Student: What chemical problem does a binder face at this site on the response regulatory domain-containing protein from Flavobacteriaceae?

Tutor: It has to cover a greasy patch of leucine, methionine and proline, spread over loops and helices, while accommodating the mostly acidic residues around it. Burying hydrocarbon is generally favorable, but burying a charge without a partner is costly.

Student: Here is the target sequence: MNNKENLKILLTDDDPDDRDLFKEAISELNLKHPVEYCVNGLELLERLKSGGENPDLIFLDLNMPMLSGVETLEEIRKDPRFKNIPIIAIYSTSSSEADHKKTFLSGANAYVTKPVCFKQLKLLLEKVIETDWSKQIADSNMETFVISISK

And here is the starting design, a 66-residue helical minibinder: SELSEEAREFYRKAIKKLLDGKLTAEDLEELMEIIEKEIKKYPDKEVAERLKNYYEYLKKKLEEMQ

A model of the two together, with the target as the first chain:
Amino acid sequence: MNNKENLKILLTDDDPDDRDLFKEAISELNLKHPVEYCVNGLELLERLKSGGENPDLIFLDLNMPMLSGVETLEEIRKDPRFKNIPIIAIYSTSSSEADHKKTFLSGANAYVTKPVCFKQLKLLLEKVIETDWSKQIADSNMETFVISISK
Amino acid sequence: SELSEEAREFYRKAIKKLLDGKLTAEDLEELMEIIEKEIKKYPDKEVAERLKNYYEYLKKKLEEMQ
């Protein structure tokens, strides 16, 4: 059984161009992972509550209007059904150590600055998909929480 | 850049109703009205544009419930 080959990925991002770019990156990397898309925190929460199987991995944009990504994250973690799903928080601007700590304490498993170009997005996807999330969650700490994408 | 606390509180209430299985078409209509008011406050800001996308999501969802 090879979990890296068939991860069920869910991306929540309110920008349709970002969702399209993510879809293109998956296709160009020739990745076979099924990807679901949510456009906001309300849709994400509805999908998780009433959806079938849990996703294996969630990318969550923190910069959403109305309910912030952190508030969405907190709501997800209140439900024990979703306690162990790896959540990659994506932030669109430079962030402080305080922002990293808040996101970590709210239940995200990794934090990354949103890629500024297609090449960086592909590097992010490769790194995240290749990560052993069972081990990353078990060893979770602030040193490994923030994912840096090479220039 | 900043949503009113009233708009945020109403959205949290809608989330709670969703999680309890009690979200109604009326709740969506009220949320859409609140978003319209927020958009009018900030017509030229990036936040206003993202709120327009959210409004269109709610409109589509309301149509699906009817």
């Amino acid at each position: 059984m090879n979990n890296k080959e068939n991860l069920k990925i869910l991306l929540t991002d309110d920008d349709p161009d970002d969702r399209d770019l993510f879809k293109e990156a998956i296709s160009e990397l020739n990745l076979k992972h099924p990807v679901e898309y949510c456009v906001n925190g309300l849709e994400l929460l509805e999908r998780l509550k009433s959806g079938g199987e849990n996703p294996d991995l969630i990318f969550l944009d923190l910069n959403m209007p109305m309910l912030s990504g952190v508030e969405t994250l907190e709501e997800i973690r209140k439900d024990p059904r979703f306690k162990n799903i790896p959540i990659i928080a994506i932030y669109s601007t430079s962030s402080s150590e305080a922002d990293h700590k808040k996101t970590f304490l709210s239940g995200a498993n990794a934090y990354v600055t949103k890629p500024v170009c297609f090449k960086q997005l592909k590097l992010l996807l490769e790194k995240v998909i290749e990560t052993d999330w069972s081990k990353q969650i078990a060893d979770s700490n602030m040193e490994t929480f923030v994912i840096s994408i090479s220039k | 850049s900043e949503l009113s606390e009233e708009a945020r509180e109403f959205y949290r209430k809608a989330i709670k109703k969703l999680l309890d299985g009690k979200l109604t078409a009326e709740d969506l209509e009220e949320l859409m009205e609140i978003i319209e008011k927020e958009i009018k406050k900030y017509p030229d800001k990036e936040v206003a544009e993202r709120l327009k996308n959210y409004y269109e999501y709610l409109k589509k969802k309301l149509e699906e419930m009817q």

What is our evidence?

Tutor: Every verdict on binding comes from a predicted interface score, so outcomes, like the structures, are computed rather than measured.

Student: The first trial is Y11I, in binder helix 1. The tyrosine lies against target L42, M66 and L67 and hydrogen-bonds to the L42 backbone. What happens?

Tutor: The substitution is predicted to boost binding, and this variant becomes the working design. I11 touches only target M66. Binder Y54 gains contact with target P65, while binder R12 loses its salt bridge to target E71. A smaller side chain may let the helices settle differently, though the contacts alone don't explain the gain.

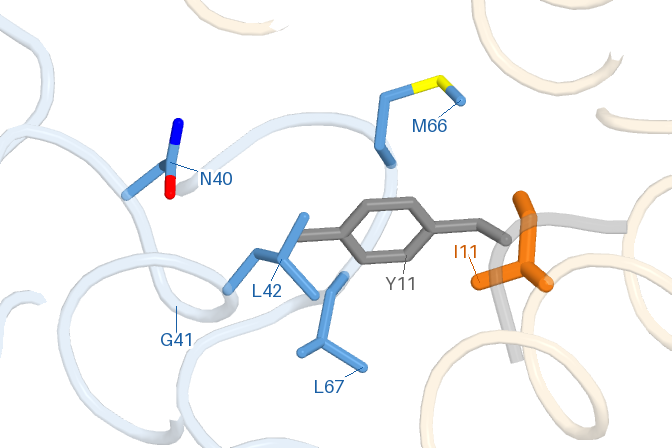
Y11I is shown with the old side chain in gray, the new one in orange, and target N40, G41, L42, M66 and L67 in blue. Only one of the repeated predictions is pictured each time, with dashes for its possible hydrogen bonds; some don't hold up in repeat predictions, and the text doesn't count them.

Student: Binder L18, also in helix 1, rests against L42, L45 and E46 on a target helix. How does L18F fare?

Tutor: It scores far below the working design. No reliable bound arrangement emerges, so there are no new contacts to read. The rigid ring may be too bulky for the space leucine occupies.

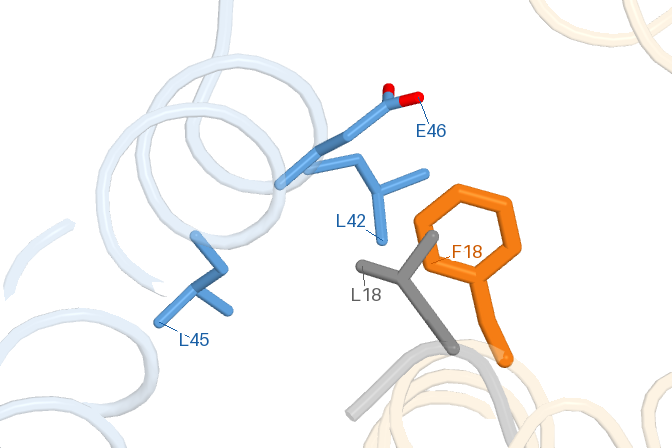
L18F is shown beside target L42, L45 and E46.

Student: That leucine's neighbors include the acidic target E46. What about L18R?

Tutor: It is predicted to be strongly deleterious, and the binder cannot be placed with confidence. Arginine could in principle pair with glutamate, but putting a charge beside target L42 and L45 probably costs more than it returns.

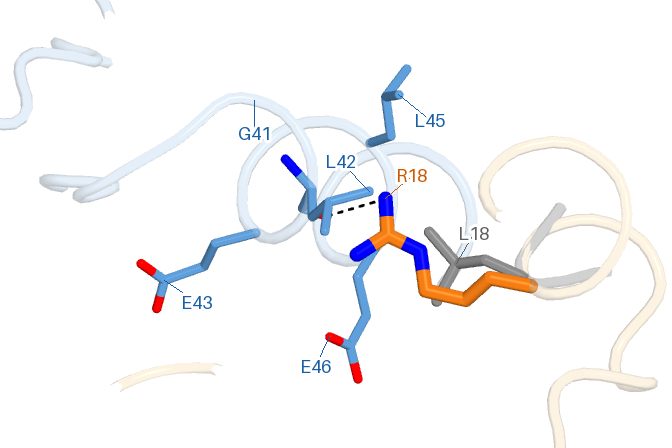
L18R is shown with target G41, L42, E43, L45 and E46.

Student: In binder helix 3, R50 forms a salt bridge with target D14, hydrogen-bonds to the backbone of target N63 and leans on target P65. What does R50K do?

Tutor: The modelled interaction gets weaker. Lysine keeps the salt bridge and the proline contact but loses the backbone hydrogen bond. Arginine's broad guanidinium group can engage several acceptors at once, which likely matters here.

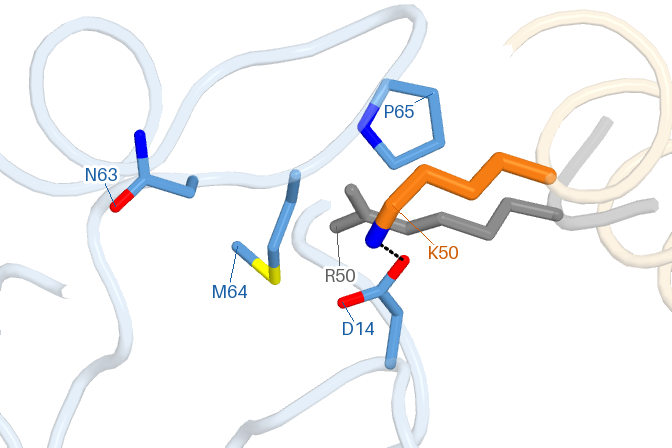
R50K is shown near target D14, N63, M64 and P65.

Student: And R50A, replacing that same link to target D14, N63 and P65?

Tutor: Alanine is predicted to diminish binding sharply, leaving no trustworthy model of the complex. A methyl group offers neither charge nor hydrogen bonding, so lysine's milder loss suggests that the contacts it retains are valuable too.

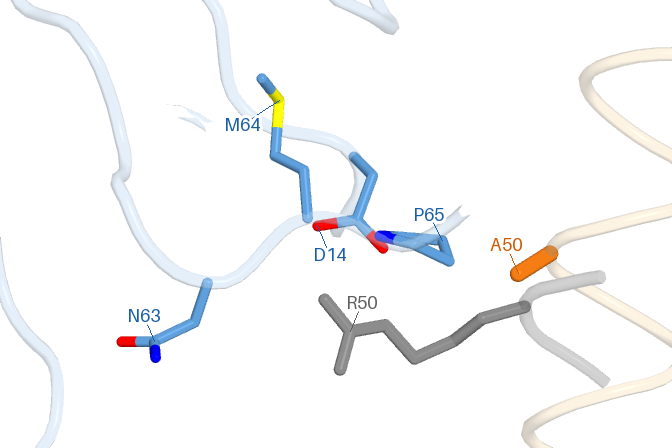
R50A is shown near target D14, N63, M64 and P65.

Student: Binder G21 sits in a loop and has no consistent contact with the target. What comes of G21H?

Tutor: The variant scores far below the working design, and its placement is uncertain. Direct contacts don't explain this. Glycine allows backbone angles that other residues resist, so histidine may disturb the turn after helix 1.

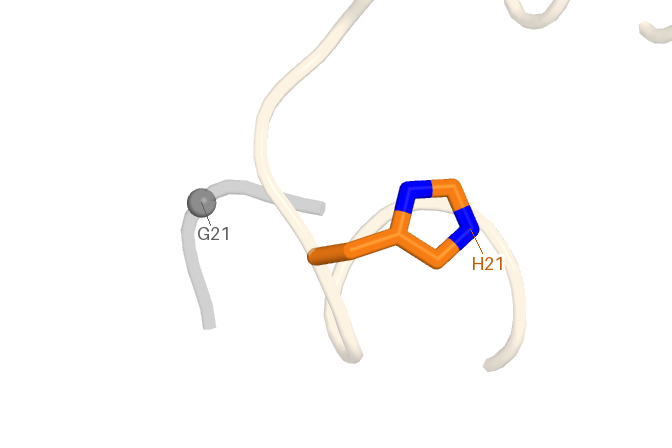
G21H is laid onto the earlier design's pose, with no target residue near enough to draw.

Student: Binder I15, in helix 1, currently touches target L67 and E75. How about I15V?

Tutor: This is predicted to be beneficial, and the working design becomes Y11I+I15V. Valine keeps those neighbors and adds target L45. It is branched like isoleucine but a carbon shorter, which may let the helix sit closer.

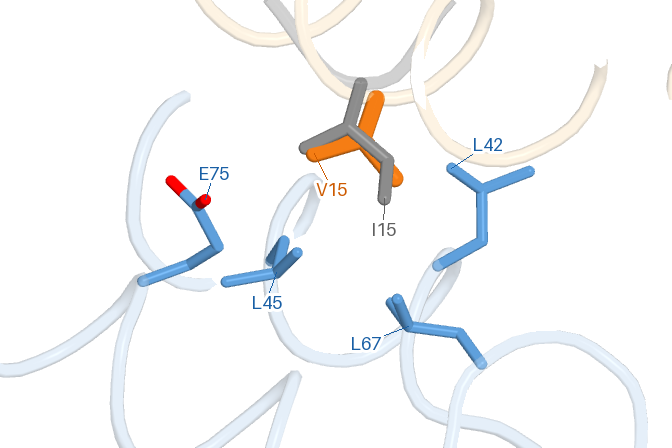
I15V is shown among target L42, L45, L67 and E75.

Student: Binder Y54, in helix 3, lies against target N40, P65 and M66. What is the result of Y54F?

Tutor: It is predicted to diminish binding. The ring still meets N40 and M66 but no longer P65, while the backbone of binder L19 gains a hydrogen bond to target K49. The hydroxyl may help position the ring, although it has no evident hydrogen-bond partner on the target.

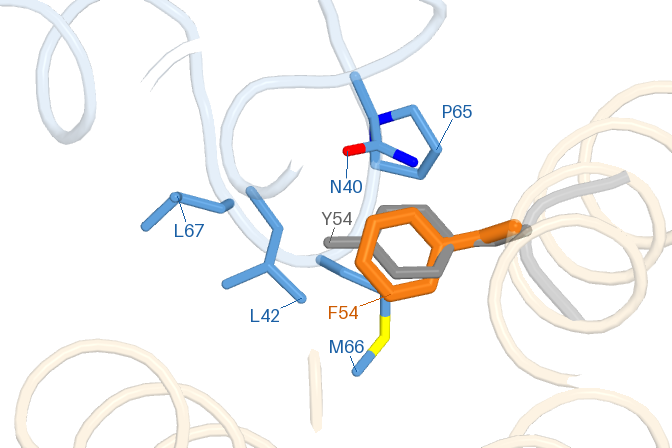
Y54F is shown with target N40, L42, P65, M66 and L67.

Student: With V15 in place, binder L18 still contacts target L42, L45 and E46. What does L18F do in this background?

Tutor: The modelled interaction again gets much weaker, with no dependable docking arrangement. Trimming nearby position 15 apparently does not make room for the ring.

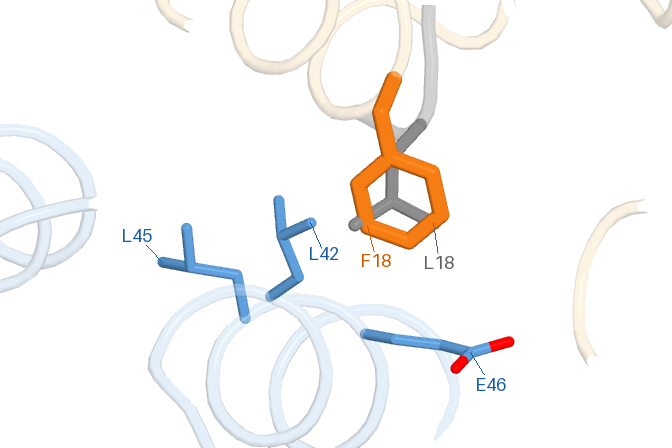
L18F is shown against target L42, L45 and E46.

Student: In binder helix 2, I35 touches target M66. How does I35L compare?

Tutor: It scores below the working design. Leucine still reaches M66, and binder R8 gains a salt bridge to target E71, so the contacts don't account for the drop. Moving the branch point might alter packing between the binder's helices.

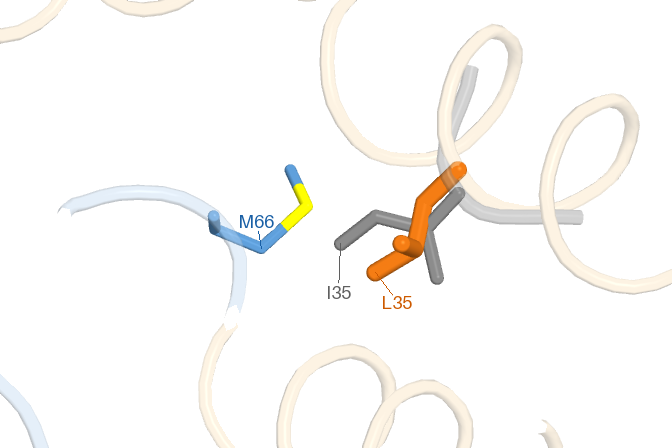
I35L is shown next to target M66.

Student: What if L18Q puts an amide where the binder's leucine meets target L42, L45 and E46?

Tutor: It is predicted to be highly deleterious, and no convincing complex results. Glutamine is uncharged and near leucine in size, which suggests that this spot needs hydrocarbon character as well as a suitable shape.

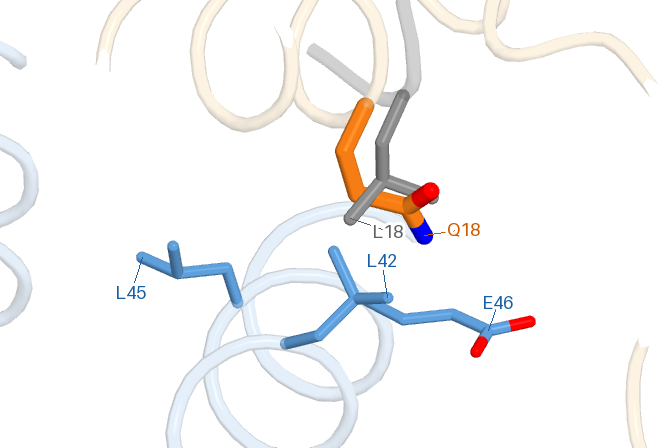
L18Q is shown beside target L42, L45 and E46.

Student: Binder I11 now rests on both M66 and L67 of the target. What follows from I11V?

Tutor: The modelled interaction weakens. Valine keeps both neighbors, and the binder gains a salt bridge from R8 to target E71 and a backbone hydrogen bond from L19 to target K49. Those additions leave the loss unexplained, but valine may fill the space less completely.

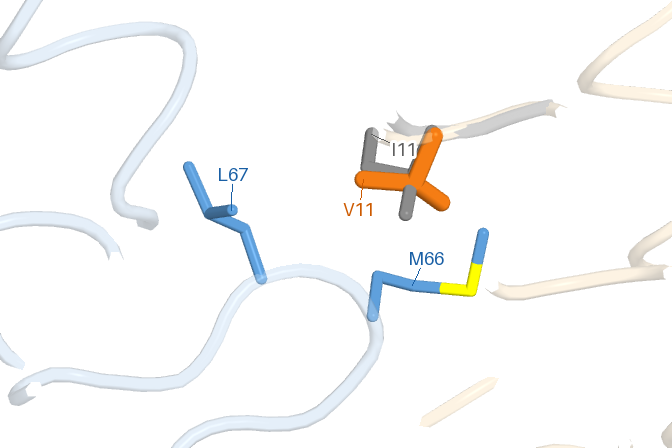
I11V is shown with target M66 and L67.

Student: Back at binder Y54, which touches target N40, P65 and M66, what about Y54W?

Tutor: Tryptophan scores below tyrosine. It retains those contacts, reaches target L42 and hydrogen-bonds to the backbone of target P65. Extra contacts need not mean a better fit: perhaps the larger ring crowds its surroundings, and like phenylalanine it lacks the hydroxyl.

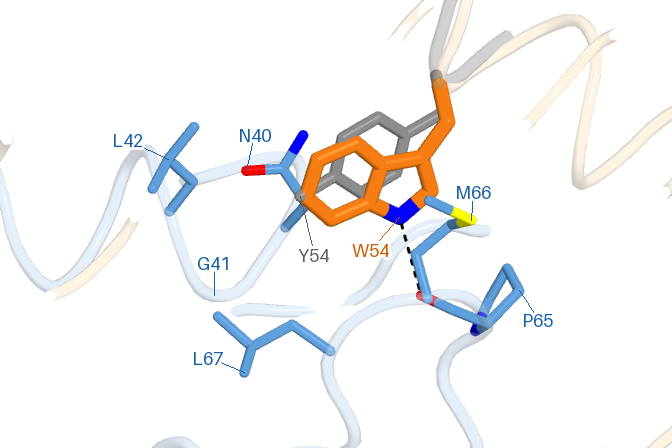
Y54W is shown among target N40, G41, L42, P65, M66 and L67.

Student: I35T puts threonine in place of the binder isoleucine that meets target M66. How does it do?

Tutor: The modelled interaction gets stronger, so I35T joins the working design. T35 only grazes M66, binder L18 loses contact with target L45, and binder Y54 loses target P65. The contacts offer no explanation for the gain. Threonine keeps the branching near the backbone that leucine lacks, and its smaller size may ease packing.

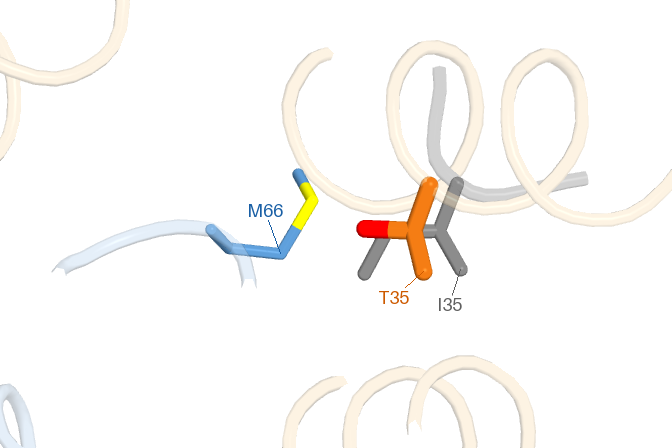
I35T is shown next to target M66.

Student: Binder E64, in helix 3, makes no lasting contact with the target. What does reversing its charge with E64R do?

Tutor: It is predicted to be neutral, and the working design keeps E64. Arginine finds no regular partner either, so the position probably lies too far from the target's acids to matter much.

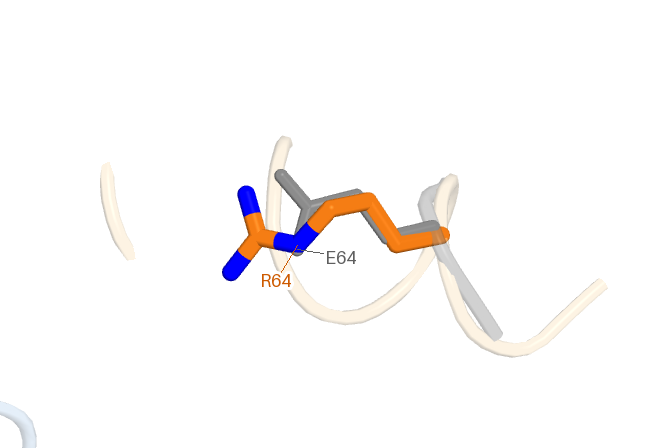
E64R is shown with no target residue close enough to draw.

Student: With T35 present, binder L18 touches target L42 and E46. What does L18F give here?

Tutor: It scores below the working design, though by less than in the earlier L18F trials. F18 contacts L42 and E46, but binder R50 loses target P65, and the binder's own E46 comes near the likewise negative target D15. The ring may fit only by shifting the binder at a cost elsewhere.

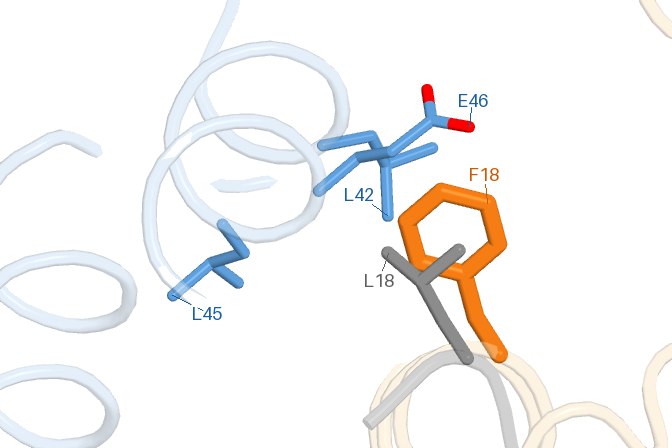
L18F is shown alongside target L42, L45 and E46.

Student: Which design comes out best overall?

Tutor: Y11I+I15V+I35T, which scores far above the start and has a confidently predicted interface. Its sequence is: SELSEEAREFIRKAVKKLLDGKLTAEDLEELMEITEKEIKKYPDKEVAERLKNYYEYLKKKLEEMQ

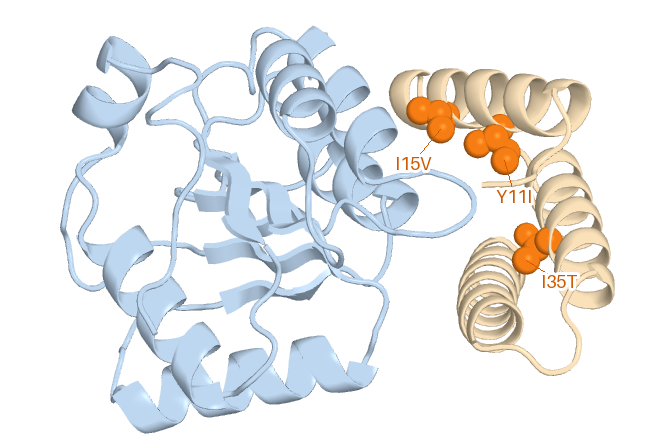
The final complex is shown with the target in pale blue, the binder in pale orange, and the side chains of Y11I+I15V+I35T as orange spheres.

Student: So what does this target want from a binder?

Tutor: The predictions favor compact aliphatic side chains over its hydrophobic patch. Target M66 is central, surrounded by binder L3, I11, I34, L51 and Y54. At binder position 11, isoleucine does better than either tyrosine or valine. Valine suits position 15, beside target L67 and E75, and threonine suits position 35, at the fringe. Leucine is preferred at 18, against target L42 and E46, and tyrosine at 54.

Around that patch, the favored design meets the target's acids with positive charges. Binder R50 pairs with target D14 and also reaches the N63 backbone. Binder R8 pairs with target E71, binder K61 pairs with target E46, and binder Y57 covers target V39, N40 and E43, although no trial tests these positions.

The predictions argue most strongly against aromatic, charged or polar replacements for binder L18, against cutting R50 down to alanine, and against histidine in place of the loop residue G21. They also disfavor lysine at 50, leucine at 35, and phenylalanine or tryptophan at 54. Overall, they appear to favor side chains of well-matched size and shape over simply adding contacts.